# Side-chain swaps in a nanobody against a universal stress protein

The target is a universal stress protein from Streptococcus halichoeri: MTQHYQRIMVAIDGSYESELAVEKAINVALRNQACLLLTHIIDVHAYQNEGGAVSDYVFDRQEQESADVLAYFENQAKLKGLTNIKKIIEIGNPKTLLAKDIPLKEEVDLIMVGATGLNTFERLIIGSTSEYLLRHAKVDMLVVRDKTKTI

The starting nanobody, numbered sequentially along the chain: QVQLVESGGGVVQTGDSLMLSCTVSGHISRDGALGWFRQTPRKQREFVAAIRWSIGLVIYGNSVKGRFTVSRDNAKNMVYLRMNSLKPEDTAVYFCAVNNGTGLKYRDPEEYDYWGQGTQVTVSS

Backbone model:
Amino acid sequence: MTQHYQRIMVAIDGSYESELAVEKAINVALRNQACLLLTHIIDVHAYQNEGGAVSDYVFDRQEQESADVLAYFENQAKLKGLTNIKKIIEIGNPKTLLAKDIPLKEEVDLIMVGATGLNTFERLIIGSTSEYLLRHAKVDMLVVRDKTKTI
Amino acid sequence: QVQLVESGGGVVQTGDSLMLSCTVSGHISRDGALGWFRQTPRKQREFVAAIRWSIGLVIYGNSVKGRFTVSRDNAKNMVYLRMNSLKPEDTAVYFCAVNNGTGLKYRDPEEYDYWGQGTQVTVSS
């Protein structure tokens, strides 16, 4: 059986493990001559618990911060010789967007994520978004770990 | 806990350069970031720049982009803000601050848990 990934999505949430996932995704995309989709989801539920309606100004600022970070990783990928890159910022539920909506729309055939995300209890082997993706995504998945963590 | 001490402030003239230092004591999360903010009287703190602690990604505020640069000396646990082409509107108290991992929310001072005492920068015409 021959498997070549053509469209690889990596999910970025600002955690160290998501950064490790990006670095590995660049190398995997290079070896497969694939398109790398640098993806960040602005989670609407994270803002609704802050005691009030979230304005368009807050989302515009979050989109700007996300765009700056994705541009940084795009540049790092280009320095390594990867040119086929797409940046994706979406507002919504990370679980459903990453498991179904974006992979279907973009014809993703590999999803890469960090094992855990921000503010995750360190004893968890896998974060809730990554666990959801393992259960519900219809494409191959690679979970990237920080091998220096103590359990 | 994290303790932060800024240094390098002073009085300079328009067009000059100045370098601020932030000495960091304590443990910063690999998910964390160090930010520079500035404040004038009667105004809220303005975002100047931030650096991710583990990877060195730097994000600049629009008013300083292209004029200021951030660098880090890991051996000395220090972060620097080099300010070039200074203008009178850059006059402010400059603070360094640390958040210990709140994702991509670097521009909001409310997301930072530890703050230095600040150092005054005055740019005369």
């Amino acid at each position: 059986m021959t498997q070549h990934y053509q469209r690889i999505m990596v999910a970025i949430d600002g955690s160290y493990e998501s950064e490790l996932a990006v670095e590995k995704a660049i190398n995997v995309a290079l070896r497969n001559q694939a398109c790398l989709l640098l993806t960040h989801i602005i989670d609407v539920h994270a803002y609704q618990n802050e005691g009030g309606a979230v304005s368009d100004y807050v989302f515009d600022r979050q989109e700007q911060e996300s765009a700056d970070v994705l541009a940084y990783f795009e540049n790092q990928a280009k320095l390594k010789g990867l040119t086929n890159i797409k940046k994706i910022i979406e507002i919504g539920n990370p679980k459903t967007l990453l498991a179904k909506d974006i992979p279907l729309k973009e014809e993703v055939d590999l999803i890469m994520v960090g094992a855990t995300g921000l503010n995750t209890f360190e004893r968890l082997i896998i974060g809730s978004t990554s666990e959801y993706l393992l259960r519900h995504a219809k494409v191959d998945m690679l979970v990237v770990r920080d091998k220096t963590k103590t359990i | 806990q994290v303790q932060l001490v800024e240094s390098g402030g002073g009085v300079v003239q328009t067009g000059d350069s100045l370098m601020l230092s932030c000495t960091v004591s304590g443990h910063i999360s690999r998910d964390g970031a160090l930010g520079w903010f500035r404040q004038t009287p009667r105004k809220q703190r303005e975002f100047v720049a931030a650096i991710r602690w583990s990877i060195g990604l730097v994000i600049y505020g629009n008013s300083v982009k292209g004029r200021f640069t951030v660098s880090r000396d890991n051996a000395k646990n220090m972060v620097y803000l080099r300010m070039n082409s200074l203008k009178p509107e850059d006059t402010a108290v400059y603070f360094c601050a640390v958040n210990n991992g709140t994702g991509l929310k670097y521009r909001d001072p409310e997301e930072y848990d530890y703050w230095g005492q600040g150092t005054q920068v005055t740019v005369s015409s």

All structures and outcomes here are computed predictions, and none comes from an experiment.

Round 1. L104V+R107P changes CDR3 of the starting design, our first template. L104 rests against target G14, H40, S66 and V69, while R107 lies along target E65 and forms a salt bridge with D68. Predicted affinity falls sharply, and no reliable binding pose emerges. Valine may be too short, or proline may distort the loop.

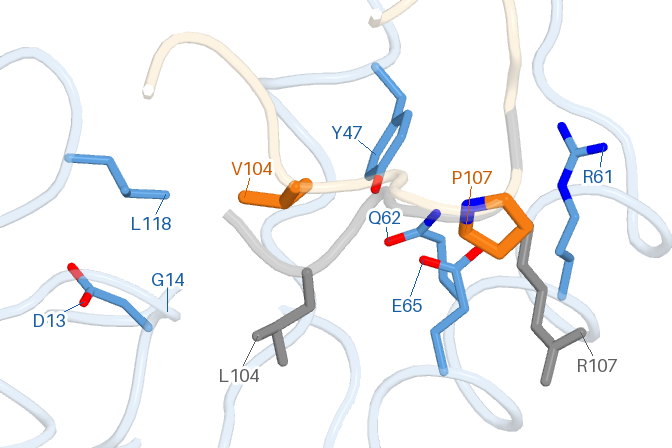
L104V+R107P overlaid on the template's pose near target G14, Q62 and E65, with old side chains gray, new ones orange and target residues blue. In every panel, a dashed line is a polar contact in that particular model; the text counts only contacts that most of the models share.

Round 2. R30I+L104Q revisits L104 and alters CDR1, where R30 touches target Y16, pairs with D146 and hydrogen-bonds to T148. The pair is computed to be highly unfavorable, leaving the pose uncertain. Isoleucine cannot make those polar bonds, and glutamine brings an amide into a partly nonpolar site; either could be responsible.

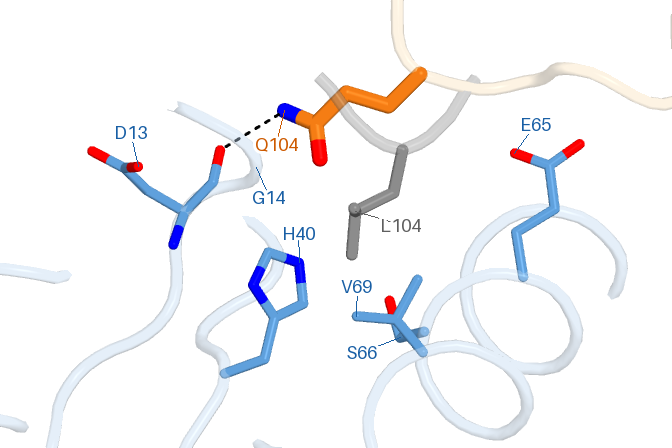
L104Q beside target G14, H40, S66 and V69.

Round 3. L57F+Y106G replaces a CDR2 leucine lying on target V69 and Y72, and a CDR3 tyrosine whose backbone hydrogen-bonds to target E65. This is expected to reduce affinity greatly, with no convincing pose. Phenylalanine may crowd the target helix, or glycine may loosen CDR3.

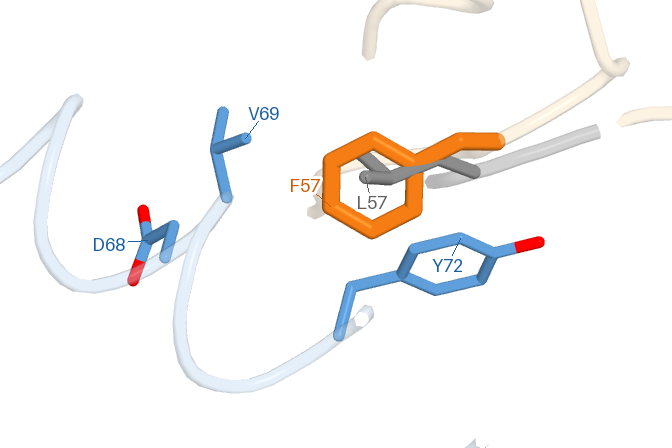
L57F beside target D68, V69 and Y72.

Round 4. R30K+L57K puts lysine at both the position facing target D146 and the one covering V69 and Y72. The variant is far inferior by the score and cannot be placed reliably. Position 30 keeps its charge, so a new charge on the nonpolar patch is the likelier problem, though this round cannot separate the swaps.

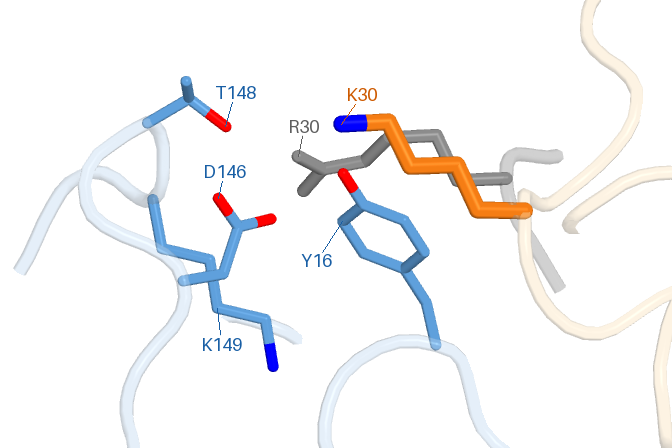
R30K beside target Y16, D146 and T148.

Round 5. R52N shortens a CDR2 residue that hydrogen-bonds to the backbone of target G14. The swap is predicted to be about neutral, and the template stays. N52 only grazes G14, and binder L104 loses contact with target S66, suggesting that neither interaction is essential.

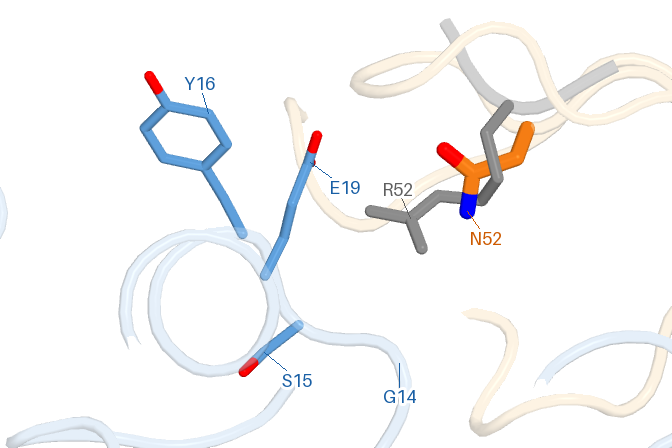
R52N beside target G14, S15, Y16 and E19.

Round 6. V58P+Y106F alters CDR2's V58, which has no persistent target contact, and Y106, with its backbone bond to target E65. Predicted affinity rises, and this becomes the template. P58 meets target Y72, F106 keeps its bond and adds V69, and binder L57 now reaches F73. Wider nonpolar coverage of the helix is a plausible reason, with neither swap isolated.

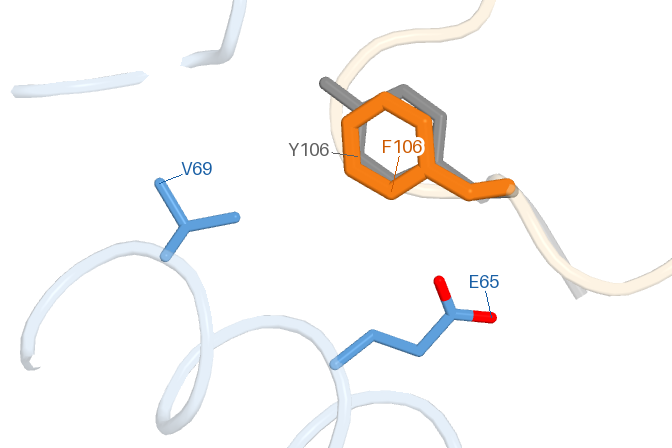
Y106F beside target E65 and V69.

Round 7. R30V+D31Y removes R30's links to target Y16, D146 and T148, along with an aspartate that touches target S15 and L118 and hydrogen-bonds to the Y16 backbone. The combination is predicted to be strongly deleterious, and no dependable pose remains. Lost polar anchors or tyrosine's bulk could explain it.

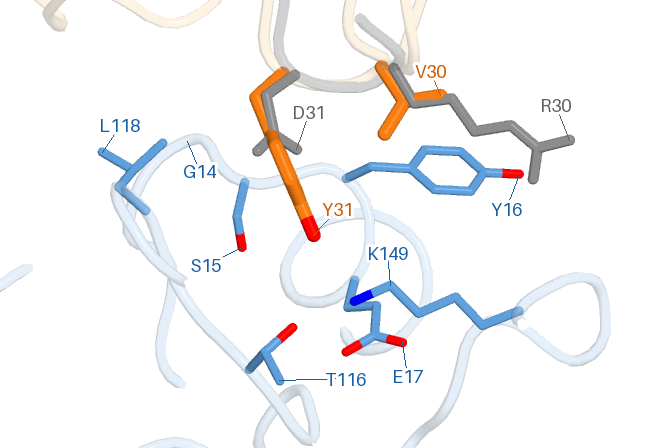
R30V+D31Y overlaid on the template's pose near target S15, Y16 and L118.

Round 8. K105E reverses the charge of a CDR3 residue lying against target Y47 and Q62. Predicted affinity drops steeply, and the pose becomes uncertain. Repulsion from acidic target neighbors such as E65 is a possible cause.

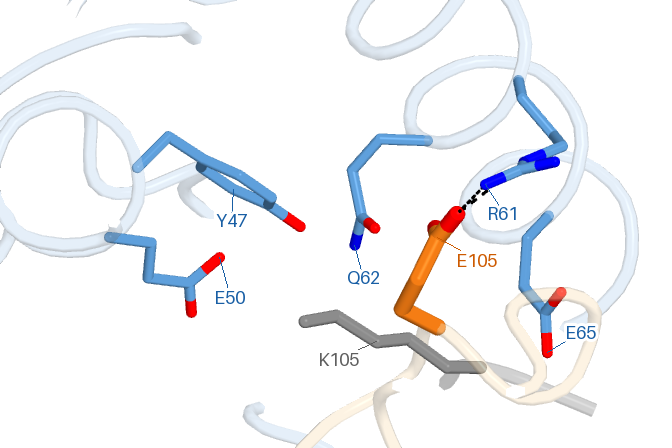
K105E beside target Y47, E50, R61, Q62 and E65.

Round 9. L104G strips away the side chain nestled among target D13, G14, H40, S66 and V69. It is computed to be very unfavorable, without a credible pose. As a lone swap, it shows that this position matters, probably because leucine fills a hollow that glycine leaves empty while making the loop floppier.

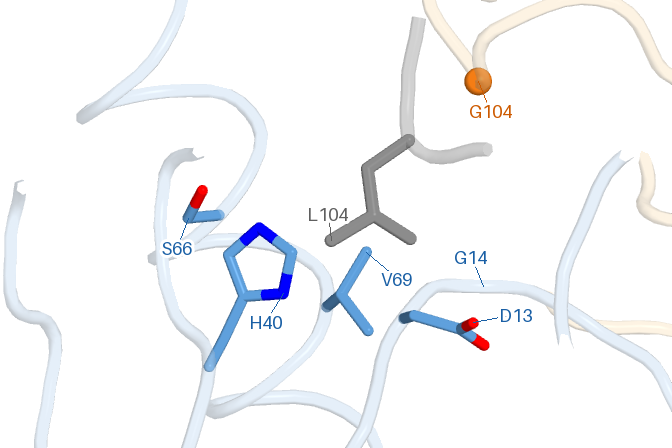
L104G beside target D13, G14, H40, S66 and V69.

Round 10. R30K, now alone, replaces the arginine contacting target Y16, D146 and T148. It is expected to enhance affinity and joins the template. Lysine keeps the same interactions, so the contacts do not explain the gain. The result does point toward L57K as the liability in round 4.

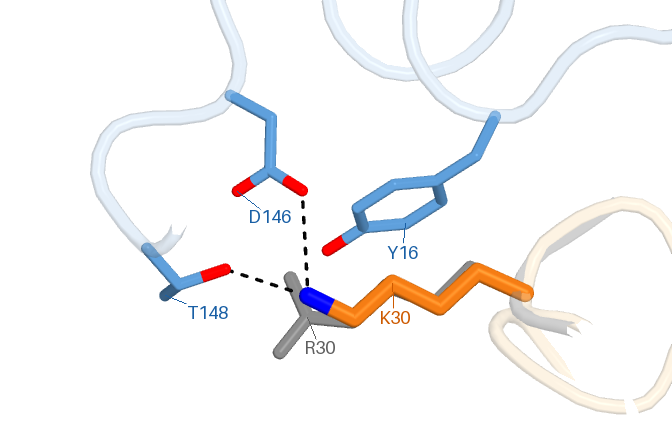
R30K beside target Y16, D146 and T148.

Round 11. G101K+T102A changes CDR3 where G101's backbone hydrogen-bonds to target N119 and T102 brushes L118. The variant is superior by the score, and both swaps carry forward. K101 has no lasting target contact, but A102 settles against S15 and L118, displacing binder D31's contacts there. Binder G103 gains a backbone-to-backbone hydrogen bond with target G14 and R52 reaches E19, although L104 leaves D13. The loop may simply seat better.

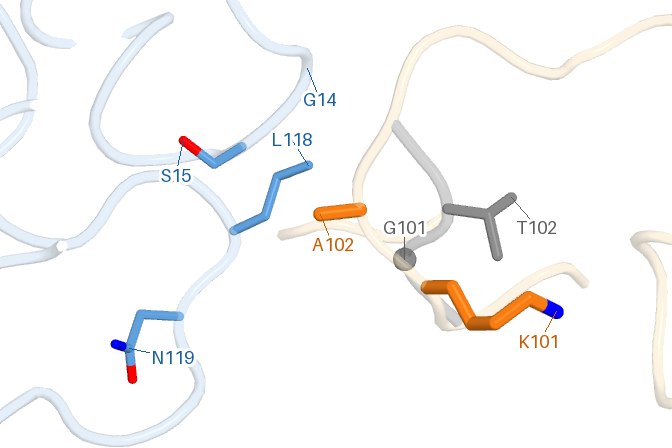
G101K+T102A beside target G14, S15, L118 and N119.

Round 12. K105E+R107F replaces K105, now only skimming target Y47, Q62 and E65, and R107, which forms salt bridges with target E65 and D68. This is expected to reduce affinity substantially. E105 hydrogen-bonds to Y47 and touches Q62, while F107 lies across R61, Q64 and E65. Binder K65 pairs with target D68, but F106 loses packing against E65. Removing positive charge beside this acidic stretch may outweigh the new contacts.

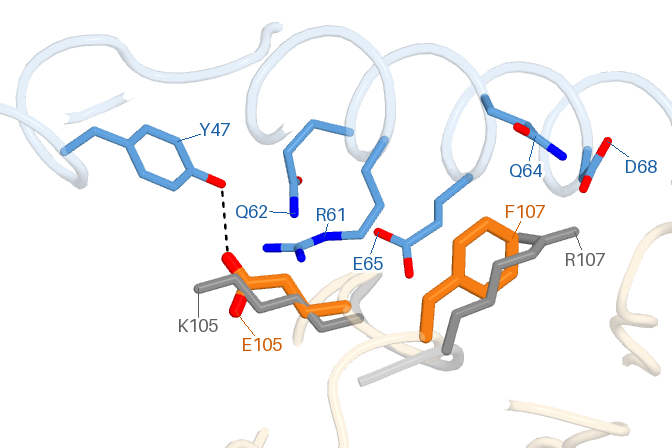
K105E+R107F beside target Y47, R61, Q62, Q64, E65 and D68.

Round 13. K30G+A102S removes the lysine engaging target Y16, D146 and T148 and adds a hydroxyl to the alanine on S15 and L118. Predicted affinity falls. G30 and S102 keep only faint contact with Y16 and L118, respectively. Binder D31 returns to S15 and L118 and S54 bonds to target E19, but the R52 contact with E19 and the G103 bond to G14 disappear. The lost anchor and the shifted loop may both contribute.

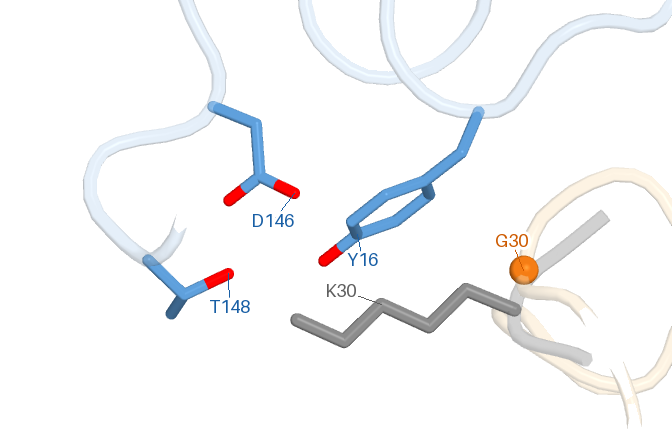
K30G beside target Y16, D146 and T148.

Round 14. K105E returns alone on the current template, where the lysine lightly touches target Y47, Q62 and E65. It is predicted to be deleterious, though less severely than in round 8. E105 hydrogen-bonds to Y47 and Q62 and forms a salt bridge with R61, yet sits close to the like-charged E65. That repulsion may outweigh the added bonds.

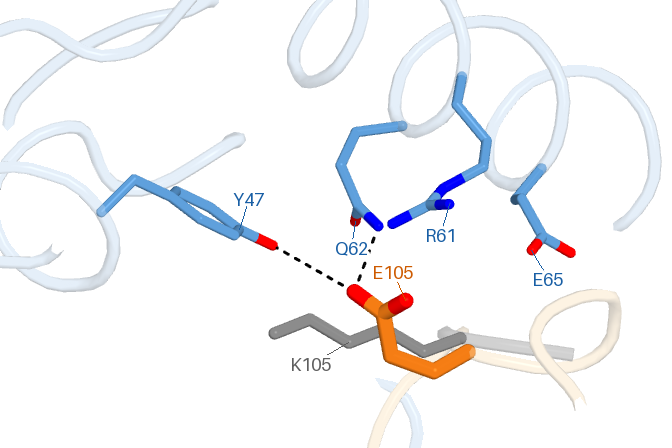
K105E beside target Y47, R61, Q62 and E65.

Round 15. A33S+R107F combines a CDR1 position lacking stable target contacts with the arginine bridging target E65 and D68. The pair is computed to be favorable and becomes the template. S33 also makes no stable contact, while F107 spreads over R61, Q64 and E65 and keeps the backbone bond to E65. Binder D108 adds packing on target R61 and D31 regains S15, while R52 loses packing on E19. The ring may suit the aliphatic stems of these helix residues when K105 is retained, unlike in round 12, but S33 could also contribute.

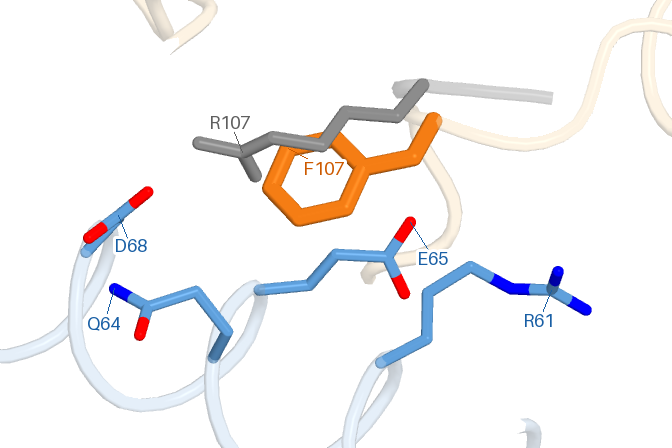
R107F beside target R61, Q64, E65 and D68.

Round 16. L57W+K105V enlarges the leucine on target V69, Y72 and F73 and shortens the lysine on Y47 and Q62. The result is markedly inferior by the score. W57 misses F73, and V105 hardly reaches Q62 and E65. Binder K65 pairs with target D68, but L104, F106 and F107 lose target S66, V69 and Q64, respectively. Either swap may unseat the loops from the helix.

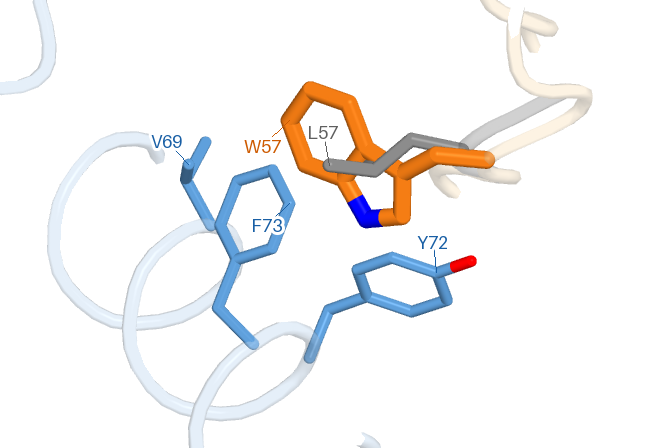
L57W beside target V69, Y72 and F73.

Round 17. D31V+A102W changes two residues touching target S15, with D31 also bonded to the Y16 backbone. Predicted affinity plunges, and no trustworthy pose is found. Valine's side chain cannot hydrogen-bond, and tryptophan may be too large for the space.

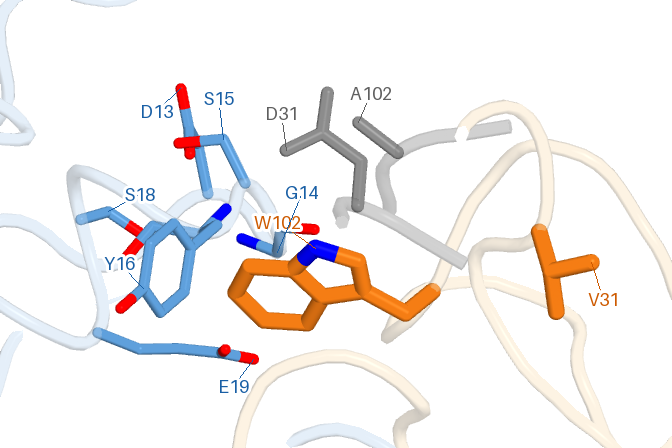
D31V+A102W overlaid on the template's pose near target G14, S15 and Y16.

The best design comes from round 15 and carries R30K+A33S+V58P+G101K+T102A+Y106F+R107F. It is far superior to the start by the score, with a confidently modelled interface: QVQLVESGGGVVQTGDSLMLSCTVSGHISKDGSLGWFRQTPRKQREFVAAIRWSIGLPIYGNSVKGRFTVSRDNAKNMVYLRMNSLKPEDTAVYFCAVNNKAGLKFFDPEEYDYWGQGTQVTVSS

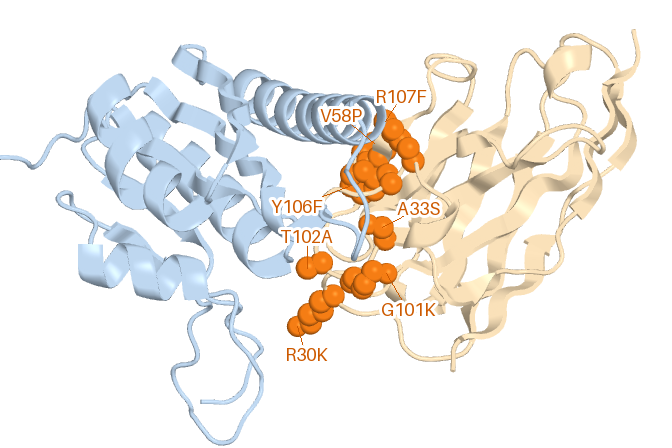
The final complex, with the target pale blue, the binder pale orange and side chains that differ from the start as orange spheres.

Against this target, the predictions favor a nonpolar core bordered by polar anchors. Binder L104 fits among target G14, H40, S66 and V69, while I55, L57, P58 and F106 cover the helical patch of V69, Y72 and F73. F107 lies along target R61, Q64 and E65, beside the salt bridge from binder D108 to R61. Elsewhere they favor lysine at binder position 30 for target D146 and T148, aspartate at 31 for the Y16 backbone, a small residue at 102 against S15, and lysine at 105 near Y47 and Q62. Position 52 tolerates asparagine.

The clearest things to avoid are glycine at binder position 104 and glutamate at 105, even when the latter adds bonds. Evidence from paired swaps also argues against charge or large rings at 57, uncharged residues at 30, hydrophobic replacements at 31 and bulk at 102.